# Fitting a nanobody to a bacterial antitoxin domain

The site on this bacterial target, an antitoxin Xre/MbcA/ParS-like toxin-binding domain-containing protein, posed a mixed chemical problem. Its helices presented leucine, valine and aromatic side chains right beside polar groups, so a binder had to cover greasy surface without leaving hydrogen-bonding groups stranded.

Target sequence: MSIALKPNPLSDRSRVLSTAVVEAARRLGLGSTDLNAIIGTSQPSASRLLNGKYFIPEGSKTWELSAHFIRLYRSVSSLVGGNDELARSWLKSGNQAFDNRHPLEVVKRVDGLLHVCEYLDAHRARV

Starting nanobody (VHH): EVQLVESGGRLVRTGGSLRLSCAASGFTSPPNLMGWFRQAPGKEREVVAAILSRLNLNWHADSVKGRFTISRDNAKNTVYLQMNSLKPEDTAVYYCAAADIMSTDEEAIDYWGQGTQVTVSS

Predicted structure:
């Protein structure tokens, strides 16, 4: 077994973000098939991410989408008091704000992910 | 003062239908969750359905999905539970509930109604 330095070691921010993505995906009940579509990666890479064998490179497109995905999770989780069942139900239920589409379907497109994040931010701002 | 007043509970036959109403008053701002819990004799109170207004989610427990439908009339501050295809297992006291936190956990509920009895006979 050879010991070699990796040519570009992972940053602390890449490790932190990747850990947060995995946590959010697990809490929302998302497998590699759903996750890869949301954060703009391949299914094999999403599988490796979920298993701790891949870290999202800082500054990548996947990193940018992942930041929005984490914001999505934190927003819906806050609104439901940390209740994962309610968050999962919300993701999989038709919503009038999205023409009765499921939020899970909507967030698989970049414009949809941003739109859902804006939707959740607007609802959190209401008192 | 906040009040939740349930109505509509009665004796119905198996396979029958019933609509419960919960009139809400005294809120300074609309609650983020309104819903229905039920408690059968000798059982713990369980959530049946809830409206999570900030998420546009009408949520139903698996045991009633497809048979019960929760709805709301915002103009009247009234929440309804339409119960179809009733079974003896649905026999319980039904409670209206409201909360600012959108959680179906009993401990998160801020206000409770007095309950209305639903009895489903064979």

All structures and outcomes here came from comparing computer-predicted interfaces, and none was measured. Residues are numbered sequentially along each chain, not by an antibody scheme.

## Round 1: D to S at position 105

In the binder's CDR3, D105 only grazed target N83. Replacing it with serine gave a poorer predicted binder, and the starting sequence remained the working design. The variant could not be placed reliably on the target. So faint a contact hardly explained the loss, though the aspartate may have helped shape its own loop.

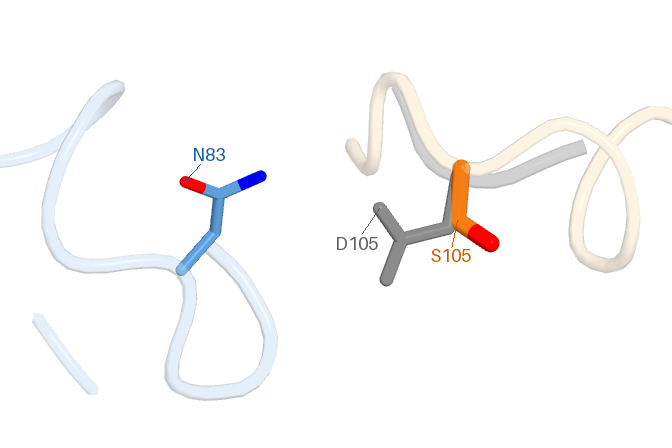
D to S at position 105 near target N83, with the old side chain gray, the new one orange and target residues blue. Only one of the repeated predictions is pictured each time, with dashes for its possible hydrogen bonds; the text counts only contacts that most of the models share.

## Round 2: N to Y at position 56, W to V at position 59, T to Y at position 104

Binder N56 hydrogen-bonded to target N95 and Y119, W59 lay against target L86 and bonded to S89, and T104 also rested on L86. With all three mutated, the nanobody was far less likely to bind, by the model. No dependable binding geometry emerged. Two bulky tyrosines may have crowded the interface while valine left a gap, but the blame could not be divided.

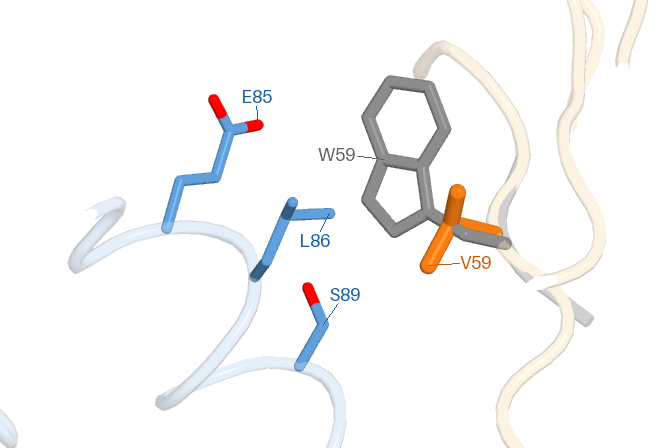
W to V at position 59, with the variant overlaid on the earlier design's pose, beside target E85, L86 and S89.

## Round 3: S to L at position 103

S103 in CDR3 made only glancing contact with target V80 and L86. Leucine here lowered the modelled likelihood of binding and left the docking uncertain. Hydrophobic neighbors did not guarantee room for a larger hydrophobic residue, and the loop perhaps needed something small or polar at this point.

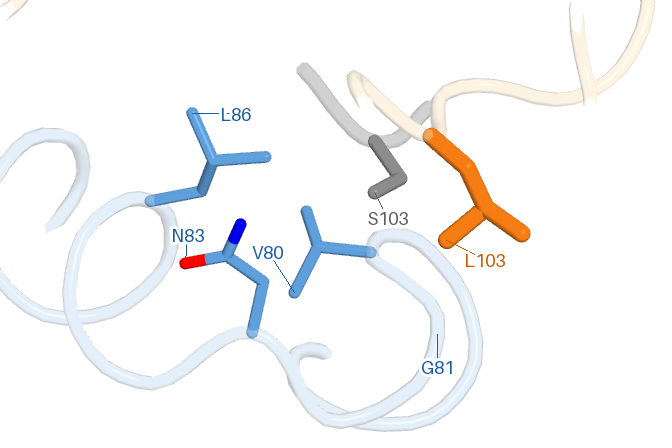
S to L at position 103, with target V80, G81, N83 and L86.

## Round 4: L to F at position 55

L55 in CDR2 nestled against target V76 and W90, while its backbone hydrogen-bonded to W90 and N95. The phenylalanine variant was a much poorer predicted binder, with no trustworthy pose. The ring was probably too large or rigid for the space, and displacing this residue would also have strained its backbone bonds.

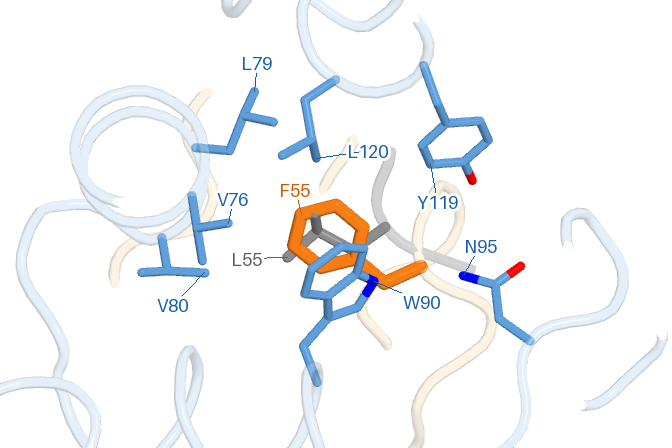
L to F at position 55 among target V76, L79, V80, W90, N95, Y119 and L120.

## Round 5: L to H at position 57

Binder L57 leaned on target S89 and W90. Histidine made the nanobody more likely to bind, by the model, and this variant became the working design.

H57 kept both packing contacts and added hydrogen bonds to target S89 and the backbone of W90. Next door, binder N56 gained a backbone bond to target N95 and lost its bond to Y119. The likely advantage was that an imidazole ring could cover the surface and also pair with its polar groups, which a leucine side chain cannot do.

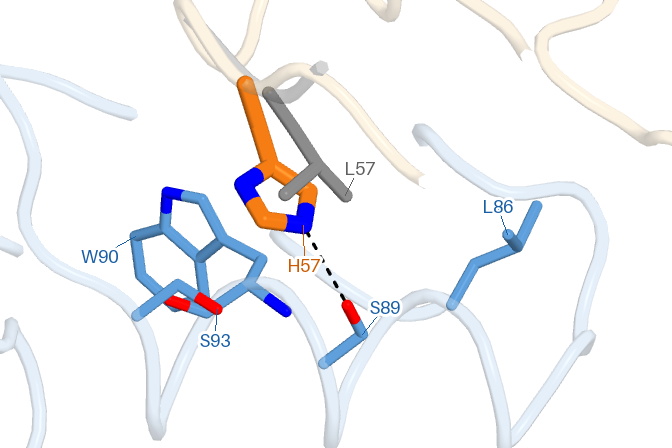
L to H at position 57, with target L86, S89, W90 and S93.

## Round 6: S to H at position 29

S29 in CDR1 had no lasting contact with the target. Histidine left predicted binding about the same and was not kept. H29 found no steady partner either, and a new hydrogen bond from binder T104 to target N83 brought no evident benefit.

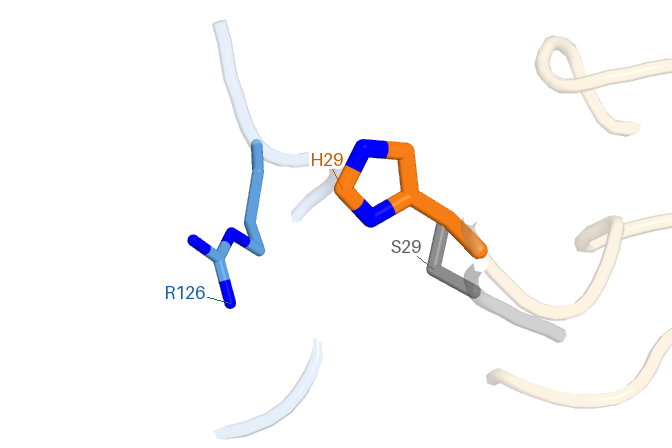
S to H at position 29, shown with target R126.

## Round 7: S to D at position 29

The same unengaged binder serine was changed to aspartate. By the model, this variant was about as likely to bind as the working design, so serine stayed. D29 also made no persistent contact. Together, the two mutations suggested a tolerant position outside the interface.

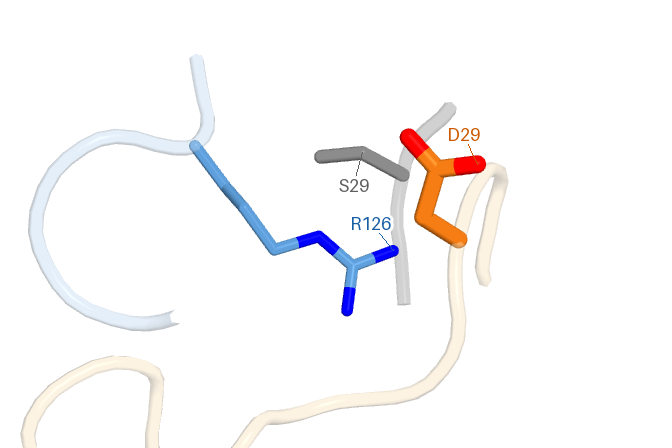
S to D at position 29, shown with target R126.

## Round 8: N to G at position 32

N32, also in CDR1, had no regular partner on the target. Glycine produced a better predicted binder and was carried forward alongside H57. G32 made no steady contact either, so the contacts did not explain the gain. One possibility was that glycine allowed a backbone conformation that helped the neighboring loops settle.

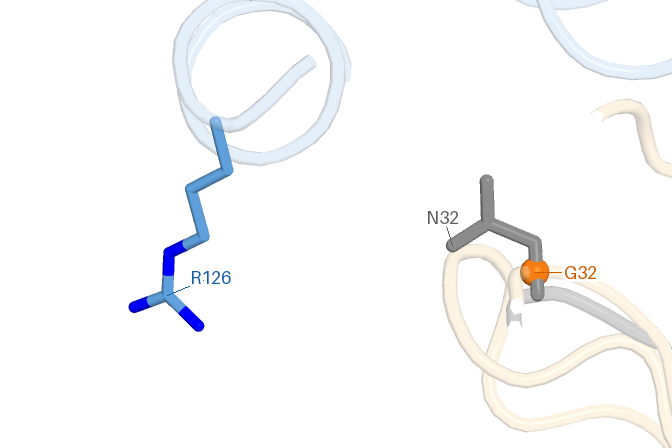
N to G at position 32, shown with target R126.

## Round 9: N to D at position 56, D to R at position 100, T to I at position 104

Binder N56 bonded to target N95 through both side chain and backbone, D100 had no stable target contact, and T104 sat against target L86. Together the mutations raised the modelled likelihood of binding, and all three entered the working design.

D56 kept the backbone bond to target N95, packed against A97 and hydrogen-bonded to Y119. I104 stayed on target L86, and R100 remained unengaged. Binder L55 also gained contact with target L79 and a backbone bond to Y119. A carboxylate is a good acceptor for a tyrosine hydroxyl, and isoleucine is a greasier partner for leucine than threonine is. Either could have helped, but no mutation was tested alone.

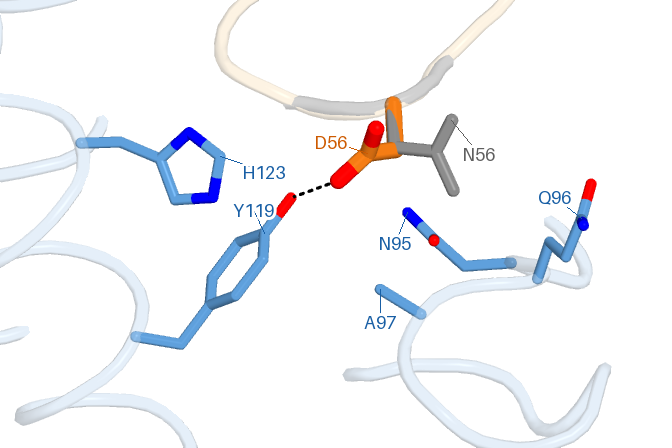
N to D at position 56, with target N95, Q96, A97, Y119 and H123.

## Round 10: D to K at position 56

Binder D56 engaged target N95, A97 and Y119. Reversing its charge with lysine gave an about equally good predicted binder, and aspartate was retained.

K56 merely brushed those residues, and binder L55 lost its contact with target L79 and its backbone bonds to W90 and Y119. The contacts did not account for the unchanged outcome, which argued against a strict need for negative charge here and against crediting aspartate alone for round 9.

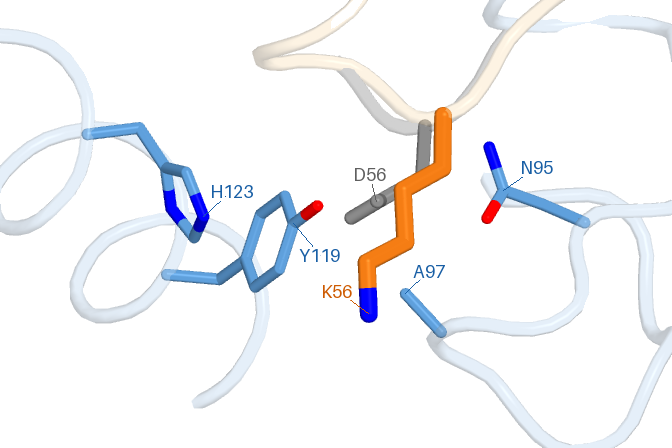
D to K at position 56, with target N95, A97, Y119 and H123.

## Round 11: R to S at position 54

In the working design, R54 of CDR2 lay against target L79. With serine, the nanobody was less likely to bind, by the model. S54 formed a backbone hydrogen bond to target H123 but no longer covered L79. Arginine's long aliphatic stem had probably supplied packing beyond serine's reach.

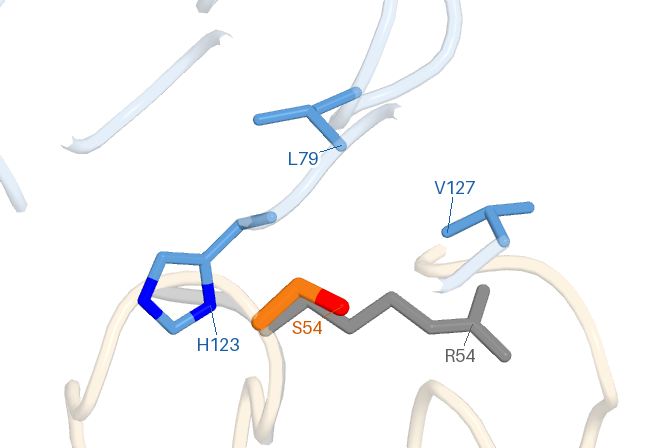
R to S at position 54, with target L79, H123 and V127.

## Round 12: R to N at position 54

Binder R54, the neighbor of target L79, was next exchanged for asparagine. The result was a poorer predicted binder, so arginine stayed. N54 rested against target R126 instead. Both shorter polar residues had given up L79, suggesting that their substitute contacts were worth less.

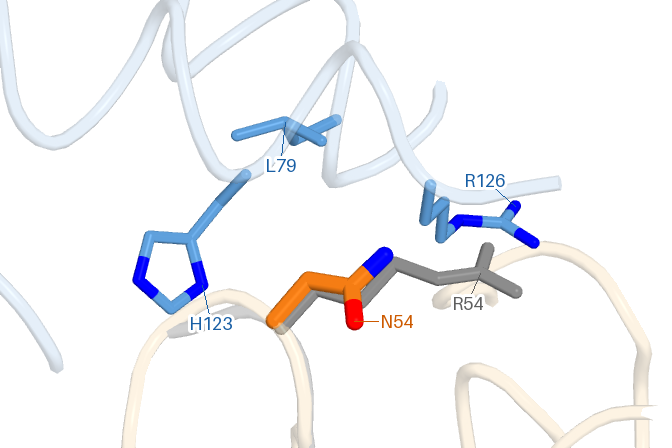
R to N at position 54, with target L79, H123 and R126.

## Round 13: L to H at position 55

By now, binder L55 touched target V76, L79 and W90, with backbone bonds to W90, N95 and Y119. Histidine made binding far less likely in the model, which found no convincing placement for the variant. Burying a polar ring among hydrophobic residues was probably costly. Since phenylalanine had also fared badly, leucine's shape seemed to matter as well as its greasiness.

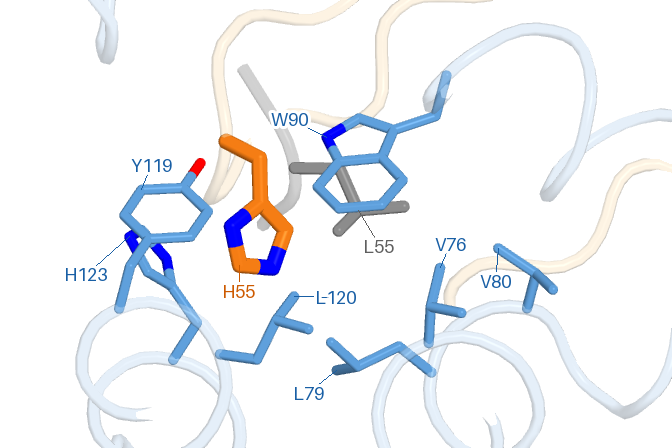
L to H at position 55, with the variant overlaid on the earlier design's pose, among target V76, L79, V80, W90, Y119, L120 and H123.

## Round 14: H to S at position 57

Binder H57 both packed against and hydrogen-bonded to target S89 and W90. Serine yielded a far poorer predicted binder. S57 scarcely reached W90, and binder D56 lost its backbone bond to target N95 and its contact with A97. Polarity alone was apparently insufficient without the bulk to span the gap.

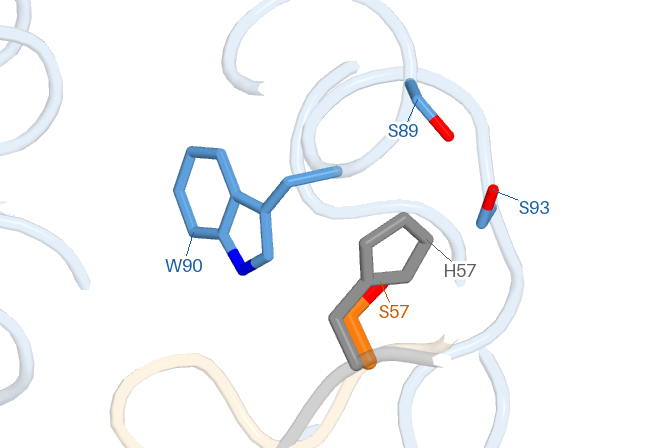
H to S at position 57, with target S89, W90 and S93.

## Round 15: M to V at position 102

M102 in CDR3 rested on target L79. The valine variant was much less likely to bind, by the model. Yet V102 touched both L79 and V80, while binder D56 traded its contact with target A97 for a hydrogen bond to H123. These changes did not readily explain so large a drop. A short, beta-branched residue may have reached the patch only by shifting the binder.

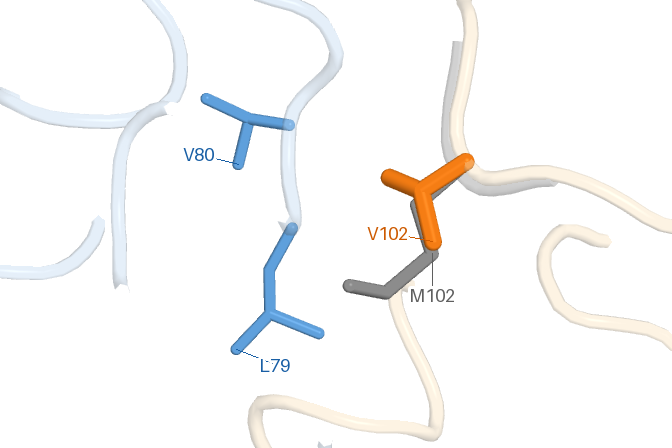
M to V at position 102, with target L79 and V80.

## Round 16: D to G at position 56

Binder D56 touched target A97 and bonded to Y119 and, through its backbone, N95. Removing the side chain gave a poorer predicted binder.

G56 kept only the backbone bond, and binder L55 lost its contact with target L79 and its backbone bond to Y119. Lysine had shed similar contacts without penalty, so a likelier cause was that glycine made this stretch of CDR2 too flexible.

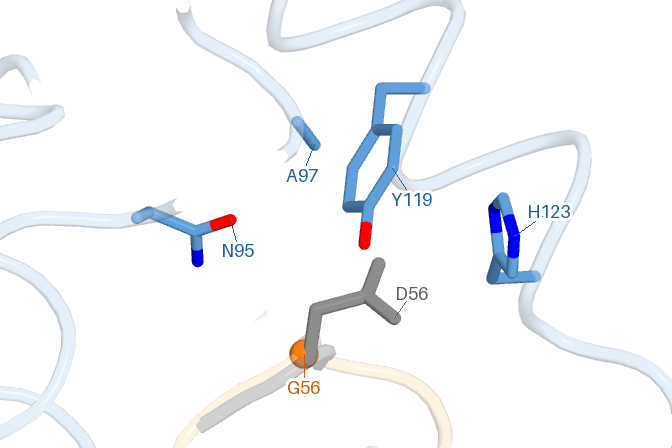
D to G at position 56, with target N95, A97, Y119 and H123.

## Round 17: M to D at position 102

Binder M102, lying against target L79, was changed to aspartate. The modelled likelihood of binding fell steeply. D102 made a backbone-to-backbone hydrogen bond with L79 in place of packing, and binder D56 again exchanged target A97 for H123. A charge probably suited this greasy patch poorly, and aspartate, like valine, lacked methionine's flexible reach.

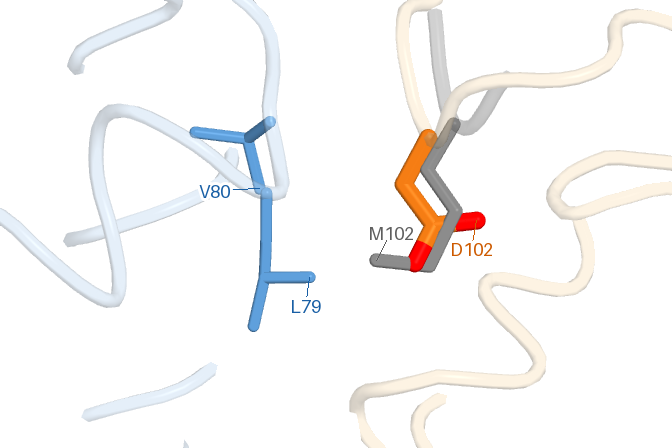
M to D at position 102, with target L79 and V80.

## Round 18: H to L at position 57

Binder H57, with its packing and hydrogen bonds at target S89 and W90, was returned to leucine. This was a poorer predicted binder than the working design.

L57 preserved the packing but not the bonds. Binder D56 lost its backbone bond to target N95 and its contact with A97, and binder W59 came away from target E85. The milder loss than with serine suggested that bulk provided part of histidine's value and hydrogen bonding added to it.

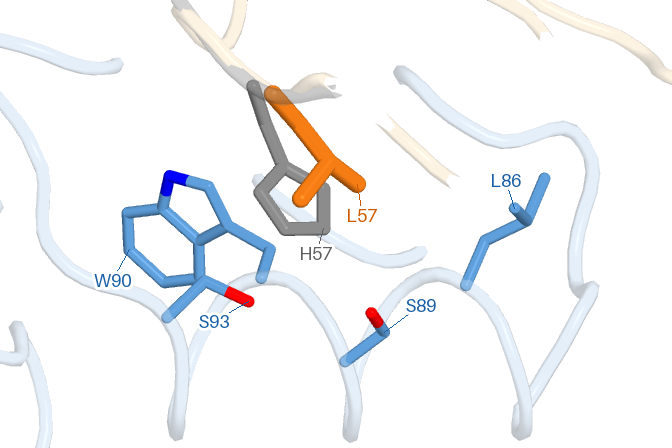
H to L at position 57, with target L86, S89, W90 and S93.

## The resulting design

The best design overall was the one from round 9, a far better predicted binder than the start, with a confidently modelled interface. It carried N to G at position 32, N to D at position 56, L to H at position 57, D to R at position 100 and T to I at position 104.

Final sequence: EVQLVESGGRLVRTGGSLRLSCAASGFTSPPGLMGWFRQAPGKEREVVAAILSRLDHNWHADSVKGRFTISRDNAKNTVYLQMNSLKPEDTAVYYCAAARIMSIDEEAIDYWGQGTQVTVSS

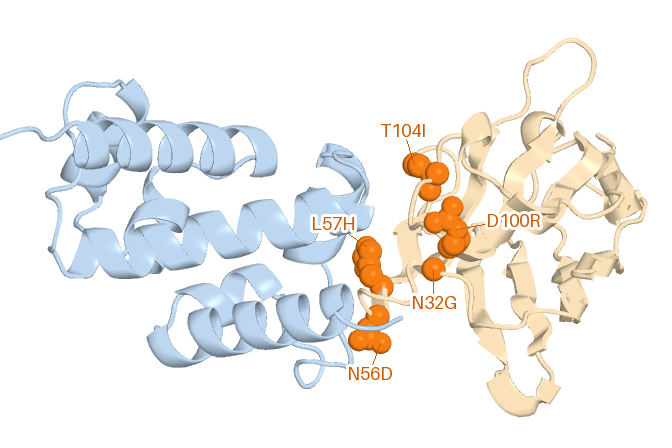
The whole final complex, with the target pale blue, the binder pale orange and side chains that differ from the start as orange spheres.

## What this target wanted from a binder

The predictions favored an interface carried by CDR2 with support from CDR3. They preferred leucine at binder position 55, against target V76, L79 and W90, and histidine at 57, which both packed and hydrogen-bonded at target S89 and W90. Long, flexible side chains, R54 and M102, were favored over target L79.

Binder L52, W59 and I104 covered target L86, although none was varied alone. Position 56 accepted aspartate or lysine better than glycine. Away from the interface, glycine was favored at 32 and position 29 was tolerant. Framework D62 sat near the like charge of target E85, a possible liability that went untested.

The predictions argued most strongly against rings at 55, serine at 57 and short side chains at 102, and less strongly against short polar residues at 54, leucine at 57 or 103, and serine at 105.